Fitting a nanobody to a phosphatase surface

How does a binder grip a surface that is both oily and charged? This site on a phosphotyrosine protein phosphatase I domain-containing protein from a Syntrophobacteraceae bacterium mixes aromatic rings and prolines with arginines and an aspartate. A nanobody must bury the nonpolar groups without leaving charges stranded away from water. All structures and outcomes here are model predictions, untested by experiment.

Target sequence: MDEVQRKILFVCYGNACRSIMAEALARHYLGSSIQAASAGIAPLGHIPENTLLVLEELEVPSMGLHSKSIDAVPLDRFDCIINLSDMPLQAFIPRRFHDKVVDCHIQDPFGGSLDTYRKTRDLIEQVITNKLSGW

Starting nanobody: EVQLVESGGGLVQAGGSLRLSCAASGSVDDIEIMRWYRQAPGKQRELVASISDEGIIFYVDSVKGRFTISRDNAENTLYLQMNSLKPEDTAVYYCWDAIDDPYSKTYWGQGTQVTVSS

Predicted structure:
């Protein structure tokens, strides 16, 4: 009978790097106050090793994460949709959900070095701990 | 509830142009998002472009500047103007519509073949 946690959907292009990191980090730091999920506009279908490695470096659990399409996500269940991409998410989702969208562009690390993934992880960690904790 | 029929595909030389159309029928008043996808032989279907009913547009990088997506909301018709075609644009092109309803129904067309010869 606990109070319903805020439900947050993190979206990027591929749901393989940025939004996966965001889901994991949000669960790790804010899991007592939010439910986190993630999705992609054009899902890669798997999670690159570097995404998992940089989460492991911070001892952030990654069990249960998987790459999936935003088209398969019941958007009505979420209180907030965080757009980590530079794409206009309004081109992809129904108008009734547009008021839920918050744009927070993080550069896509895909194809980059492990250090590029670490920088992306650190930026997302800052967004999670600074922006969402102050809601 | 919605039926989609693509047309306008064909064989064209590299550097040429084609214009694809996708006509929607049925419960067409509810269509909010329209997209083009394409599938080359042996590859997964990939997004090409998306357009909302308010005209908000996205293109994948490989077609940006060469392709133009548009829609006619009065006729519920989706278009893709393809210029400066390259052999790597060879694929079956599919239209896709999303309807604003509680079940989030989506619909696919049957596809139209585009072949770009060198």
């Amino acid at each position: 009978m606990d109070e319903v946690q805020r439900k947050i959907l993190f979206v990027c292009y591929g749901n393989a790097c940025r939004s996966i990191m965001a889901e994991a980090l949000a669960r790790h730091y804010l899991g007592s106050s939010i439910q986190a999920a993630s999705a992609g506009i054009a899902p890669l279908g798997h999670i690159p090793e570097n995404t998992l490695l940089v989460l492991e470096e911070l001892e952030v659990p990654s069990m249960g994460l998987h790459s999936k399409s935003i088209d398969a996500v019941p958007l009505d269940r979420f209180d907030c949709i965080i757009n980590l991409s530079d794409m206009p998410l309004q081109a992809f989702i129904p108008r009734r959900f547009h008021d839920k969208v918050v744009d927070c562009h993080i550069q896509d690390p895909f194809g980059g070095s492990l250090d590029t993934y670490r920088k992306t992880r650190d930026l997302i960690e800052q967004v999670i701990t600074n922006k969402l904790s102050g809601w | 509830e919605v039926q989609l029929v693509e047309s306008g595909g064909g064989l064209v030389q590299a550097g040429g142009s084609l214009r694809l159309s996708c006509a929607a029928s049925g419960s067409v008043d509810d269509i909010e998002i329209m997209r083009w996808y394409r599938q080359a032989p042996g590859k997964q279907r990939e997004l090409v472009a998306s357009i909302s009913d308010e005209g908000i547009i996205f293109y994948v990088d490989s077609v940006k500047g060469r392709f133009t997506i548009s829609r006619d909301n009065a006729e519920n018709t989706l278009y893709l103007q393809m210029n400066s075609l390259k052999p790597e644009d060879t694929a079956v092109y599919y239209c896709w519509d999303a309807i604003d309803d509680p079940y989030s129904k989506t619909y696919w067309g049957q596809g139209t073949q585009v072949t770009v010869s060198s």

Numbering is sequential along each chain, with no antibody scheme. Each step mutates the parent, meaning the best design so far.

The nanobody's CDR3 residue S104 only grazes target R96. How does the S104I variant bind compared with the parent? It is predicted to bind far more tightly, and becomes the parent. Isoleucine rests against target P94 and F97, while binder D100 settles onto target P94 and R96. Covering these nonpolar rings, which serine cannot do, probably explains the gain.

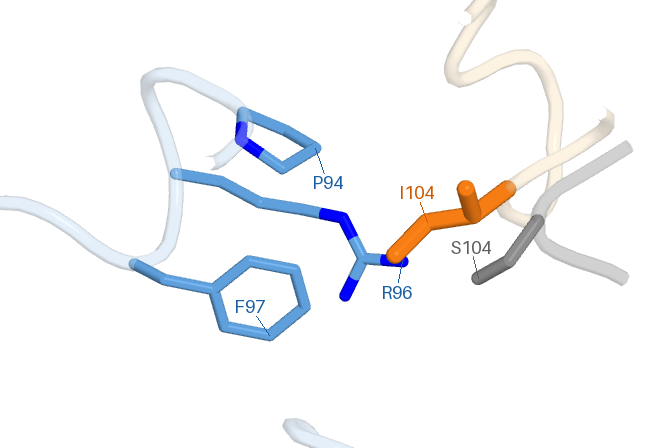
S104I near target P94, R96 and F97, with the old side chain gray, the new one orange and target residues blue. Throughout, dashed lines are the polar contacts of just the one model drawn; the discussion ignores those that don't recur across predictions.

In CDR2, S50 hydrogen-bonds to the backbone of target A91 and touches F92. Does binding survive S50L intact? No, predicted binding weakens greatly, and the parent stays. Leucine still meets F92, but the hydrogen bond goes, the nanobody shifts, and its L47 and I56 lose contacts. The spot seems to need something small and polar.

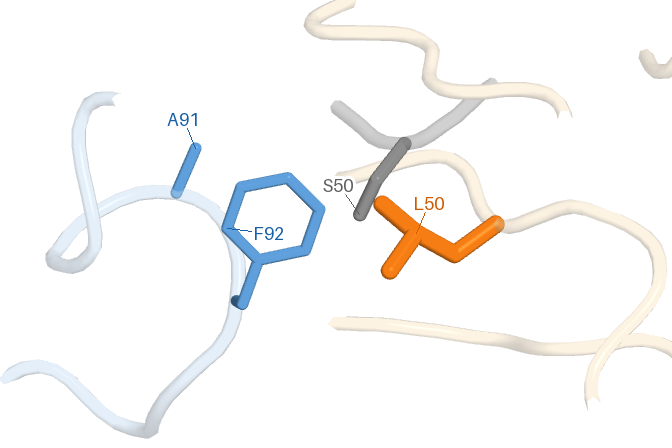
S50L beside target A91 and F92.

D30 in CDR1 has no lasting contact with the target. Is binding preserved in the D30G variant? Yes, it is essentially preserved in the model, and the parent is kept. Glycine makes no contact either, so the acid appears dispensable.

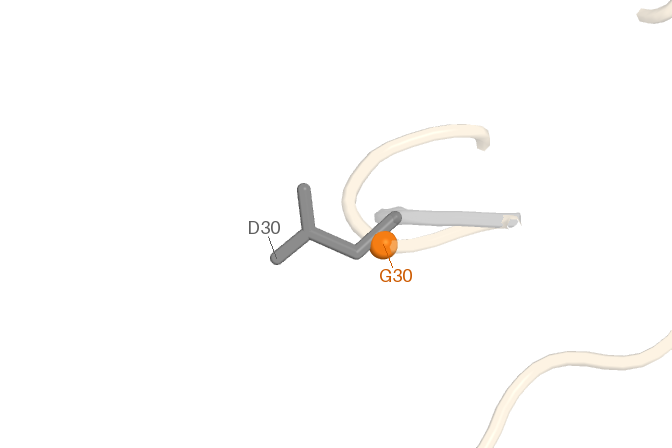
D30G, with no target residue near enough to draw.

Could S52G, at a CDR2 serine that just brushes target Q90 and A91, boost affinity? No, predicted binding stays level, and the mutation is left behind. Glycine brushes the same residues, suggesting the hydroxyl adds little.

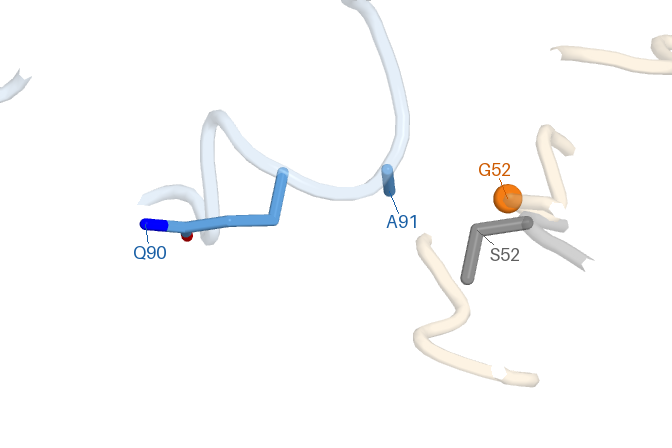
S52G near target Q90 and A91.

E54 in CDR2 forms a salt bridge with target R95, while D30 has no steady partner. How does a variant with both D30G and E54G compare? It is expected to bind much as the parent does, and is not adopted. Neither glycine engages the target. The lost bridge may matter little because binder D53 also pairs with R95.

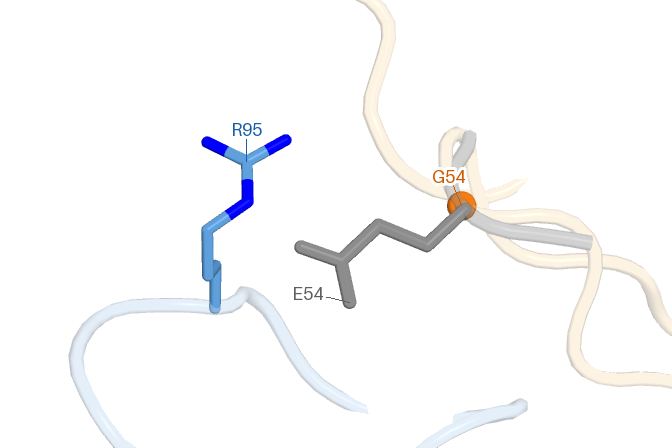
E54G near target R95.

In the current parent, neither A98 nor D101 of CDR3 holds a steady target contact. Does binding survive A98L with D101G intact? Yes, and the model has it improving, so both are carried forward. Leucine reaches target P94, while glycine stays out of contact. More cover on the proline is a plausible cause, but a more flexible loop or the removed charge could also contribute.

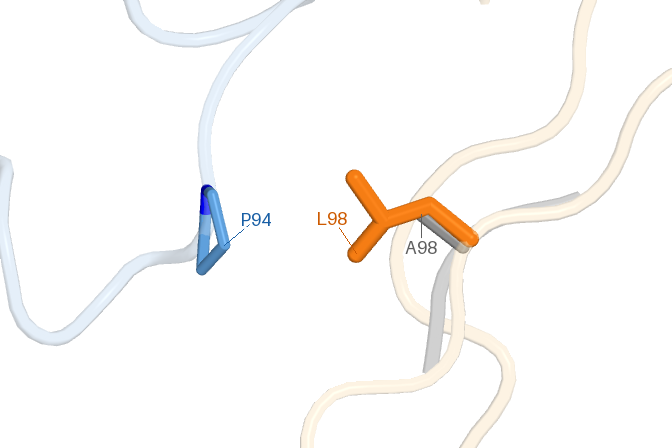
A98L beside target P94.

R35 in CDR1 forms a salt bridge with target D71 and a hydrogen bond to the F92 backbone, and D53 in CDR2 pairs with target R95. Is binding preserved with R35W and D53E? No, predicted binding is sharply reduced, and both are dropped. Glutamate keeps the R95 bridge, whereas tryptophan lies against F92 with neither of arginine's polar bonds. That makes R35W the likelier culprit, though the pair is not separated.

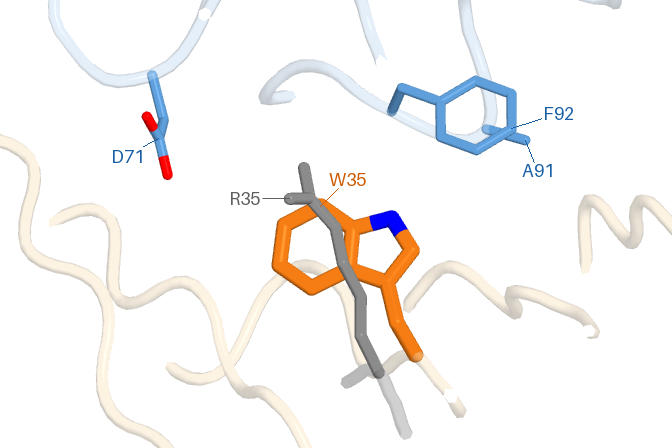
R35W among target D71, A91 and F92.

The ring of CDR2 residue F58 lies against target Y13, M87 and F92. Could F58A boost affinity? Yes, it is predicted to, and this variant becomes the parent. Alanine touches target P88 and F92, giving up Y13 and M87. A small side chain may let the nanobody seat more comfortably, even with less surface of its own to offer.

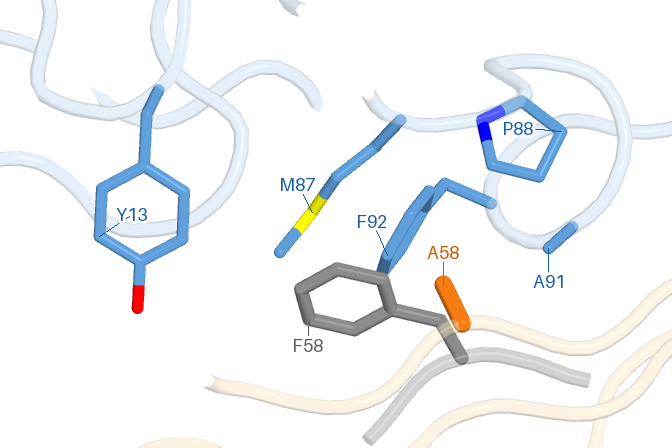
F58A among target Y13, M87, P88, A91 and F92.

Y59 in CDR2 scarcely reaches target M87. How does the Y59F variant bind? About as the parent does, by prediction, so tyrosine stays. Phenylalanine is equally peripheral, and the hydroxyl apparently does little for the interface.

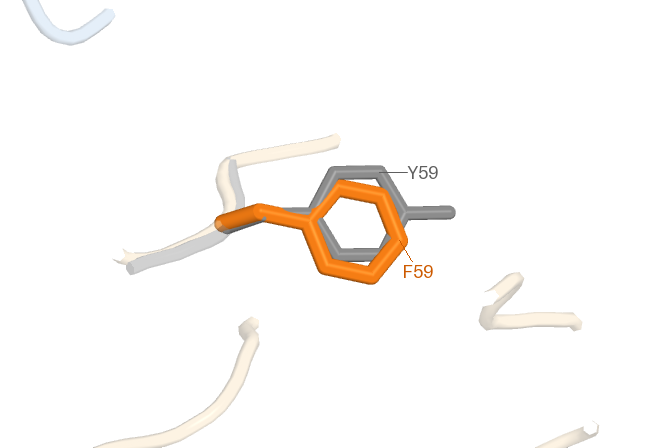
Y59F, with no target residue close enough to show.

In CDR1, E32 lies along target P94 and R95, holding the latter by a salt bridge and a backbone hydrogen bond, while I33 nestles against target F92, I93 and P94. Does binding survive E32L with I33A intact? No, computed binding falls steeply, and the parent stands. Leucine keeps only P94, alanine merely skims target A91, and binder D100 and I104 slip off P94. Polar bonds and nonpolar packing vanish together, so either mutation could be responsible.

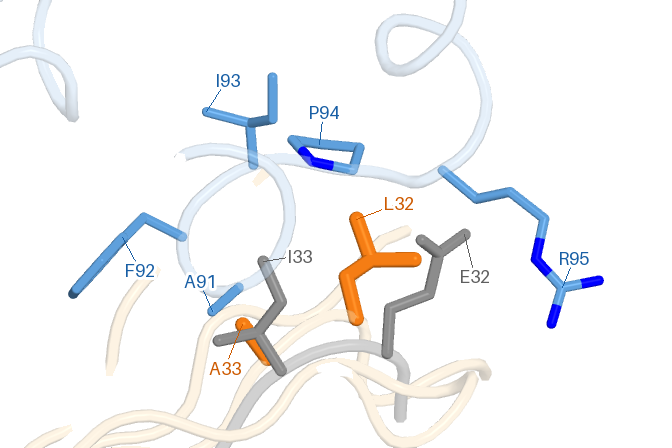
E32L and I33A near target A91, F92, I93, P94 and R95.

Binder I33 covers target F92, I93 and P94, and binder A58 meets target P88 and F92. Is binding preserved with I33V and A58Y? No, it is reduced in the model, and neither is kept. Valine falls short of P94, and binder E32 loses its salt bridge to target R95. Tyrosine touches Y13, M87 and F92, as the earlier phenylalanine did. Both the shorter side chain and the restored bulk may cost something.

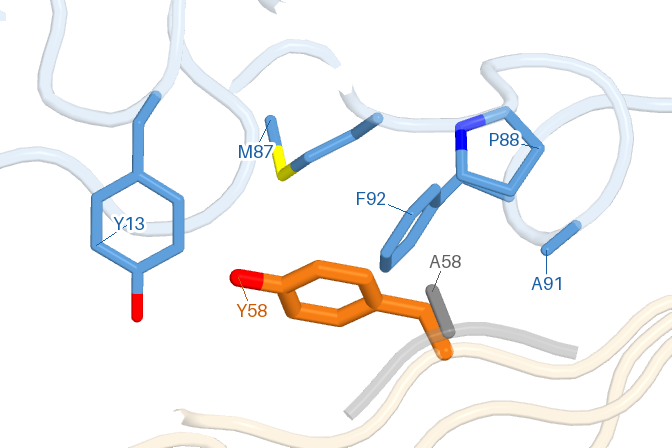
A58Y among target Y13, M87, P88, A91 and F92.

Could R35G, at the arginine bonded to target D71 and the F92 backbone, boost affinity? No, it is predicted to reduce binding, and arginine stays. Glycine holds nothing, and binder I33 leaves target P94. New contacts, including binder L47 on target Y13 and M87, do not compensate. With no other mutation present, this suggests that arginine's polar bonds anchor the interface.

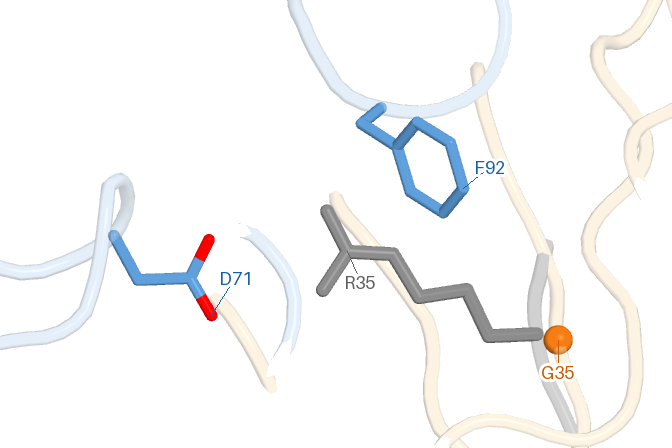
R35G near target D71 and F92.

Binder I104 now rests on target P94. How does the I104Y variant compare with the parent? Its predicted binding is about the same, so isoleucine remains. Tyrosine covers both P94 and F97, but binder I33 and L98 lose touch with P94, perhaps cancelling the benefit.

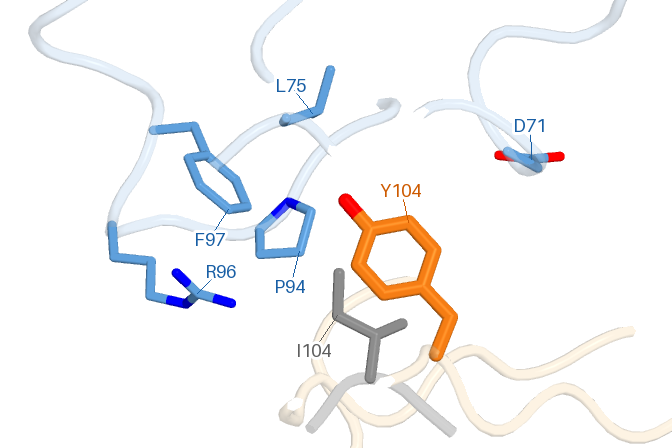
I104Y near target D71, L75, P94, R96 and F97.

Binder D53 makes a salt bridge with target R95. Does binding survive D53G intact? Yes, it is modelled as about unchanged, and the parent is retained. The bridge disappears and some packing around target P94 loosens, yet binder E32 and E54 still pair with R95, which probably cushions the loss.

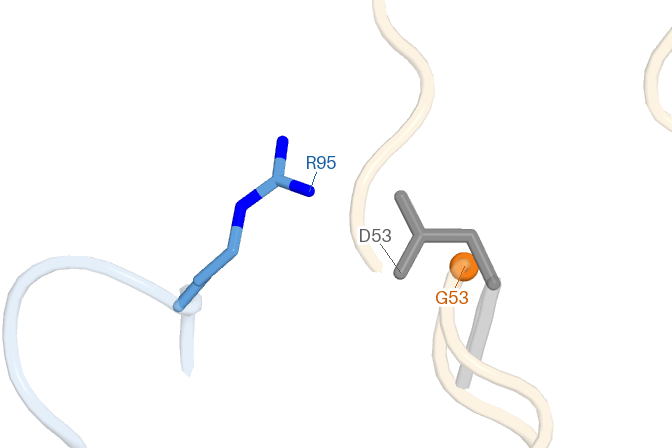
D53G near target R95.

Is binding preserved if D53S replaces that same R95-bound aspartate? Yes, essentially so in the prediction, and again the parent stays. Serine hardly touches target R95 and binder E54 loses its bridge, but binder D30 forms one. The nearby acids seem able to stand in for one another.

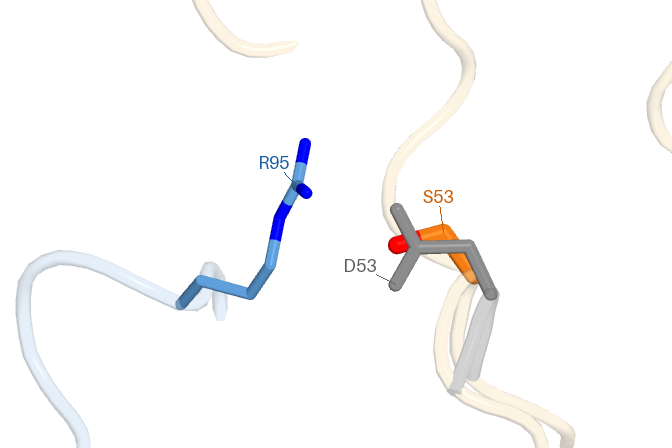
D53S near target R95.

Binder A58 touches target P88 and F92, and Y59 only skims target M87. Could A58I with Y59N boost affinity? No, the pair is expected to reduce binding and is set aside. Isoleucine spreads across target I41, M87, P88, A91 and F92, while asparagine stays peripheral. Elsewhere, binder E32, E54 and I56 lose contacts. Bulk at 58 may disturb the wider fit, although Y59N could share the blame.

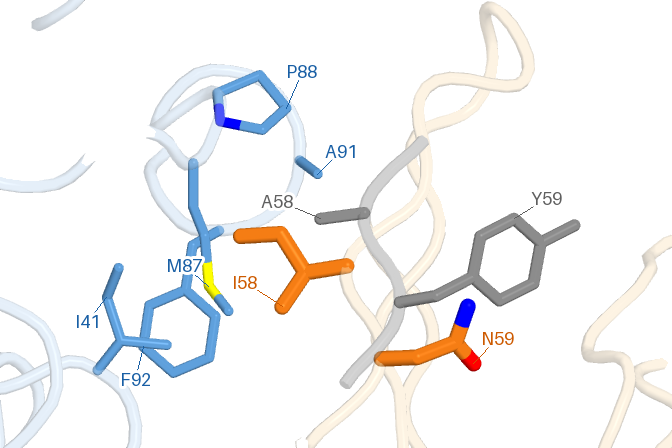
A58I and Y59N near target I41, M87, P88, A91 and F92.

With binder A58 on target P88 and F92, and binder I104 on target P94, how does a variant carrying A58Y and I104L compare? It is predicted to bind far more weakly, so the parent holds. Tyrosine again meets Y13, M87 and F92, and leucine keeps P94, but binder I33 loses that proline. A ring at 58 is again suspect, though the contacts do not explain so large a drop and I104L is never tried alone.

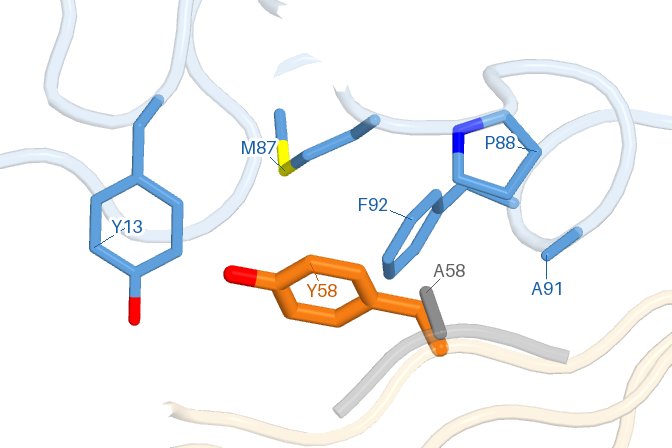
A58Y beside target Y13, M87, P88, A91 and F92.

Binder S50 bonds to the target A91 backbone and touches F92, while CDR2 residue I57 lightly brushes target P88 and A91. Does binding survive S50Y with I57V intact? No, modelled binding weakens greatly, and both are discarded. Tyrosine presses on target I41, M87 and F92 without the hydrogen bond, valine loses touch, and binder L47, I56 and A58 shed contacts. The resemblance to S50L points toward crowding at 50, without clearing I57V.

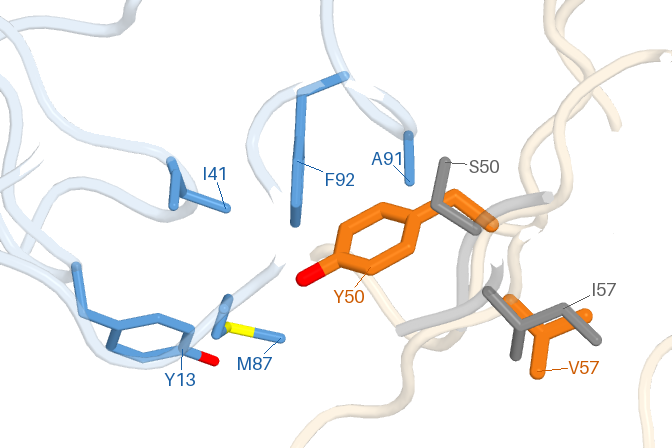
S50Y and I57V near target Y13, I41, M87, A91 and F92.

Which design comes out best? It carries F58A, A98L, D101G and S104I, has a confidently modelled interface, and is predicted to bind far better than the starting nanobody.

Final sequence: EVQLVESGGGLVQAGGSLRLSCAASGSVDDIEIMRWYRQAPGKQRELVASISDEGIIAYVDSVKGRFTISRDNAENTLYLQMNSLKPEDTAVYYCWDLIDGPYIKTYWGQGTQVTVSS

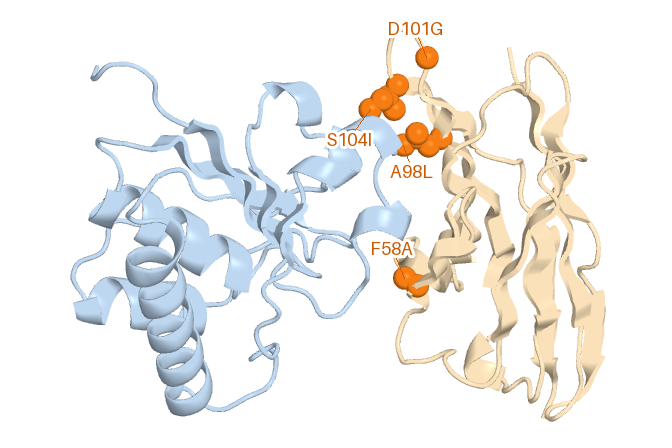
The final complex, with the target pale blue, the binder pale orange and side chains that differ from the start as orange spheres.

What does this target want from a binder? The predictions favor nonpolar cover over target F92, I93 and P94, supplied by binder I33, L98 and I104, with tyrosine also tolerated at 104. They favor arginine at binder position 35 to hold target D71 and the F92 backbone, serine at 50 to bond with the target A91 backbone, and a small residue such as alanine at 58. Binder L47 and I56 pack alongside, and D100 pairs with target R96, though none of these is varied.

Acids suit target R95, but binder D53 and E54 each appear expendable, while E32 is changed only alongside I33 and is safest kept. Binder positions 30, 52 and 59 accept the modest single changes tried. The predictions argue against bulk at 50 or 58, against removing R35 and, less certainly, against shortening I33. Extra contacts at one position seem to help only when the rest of the interface stays seated.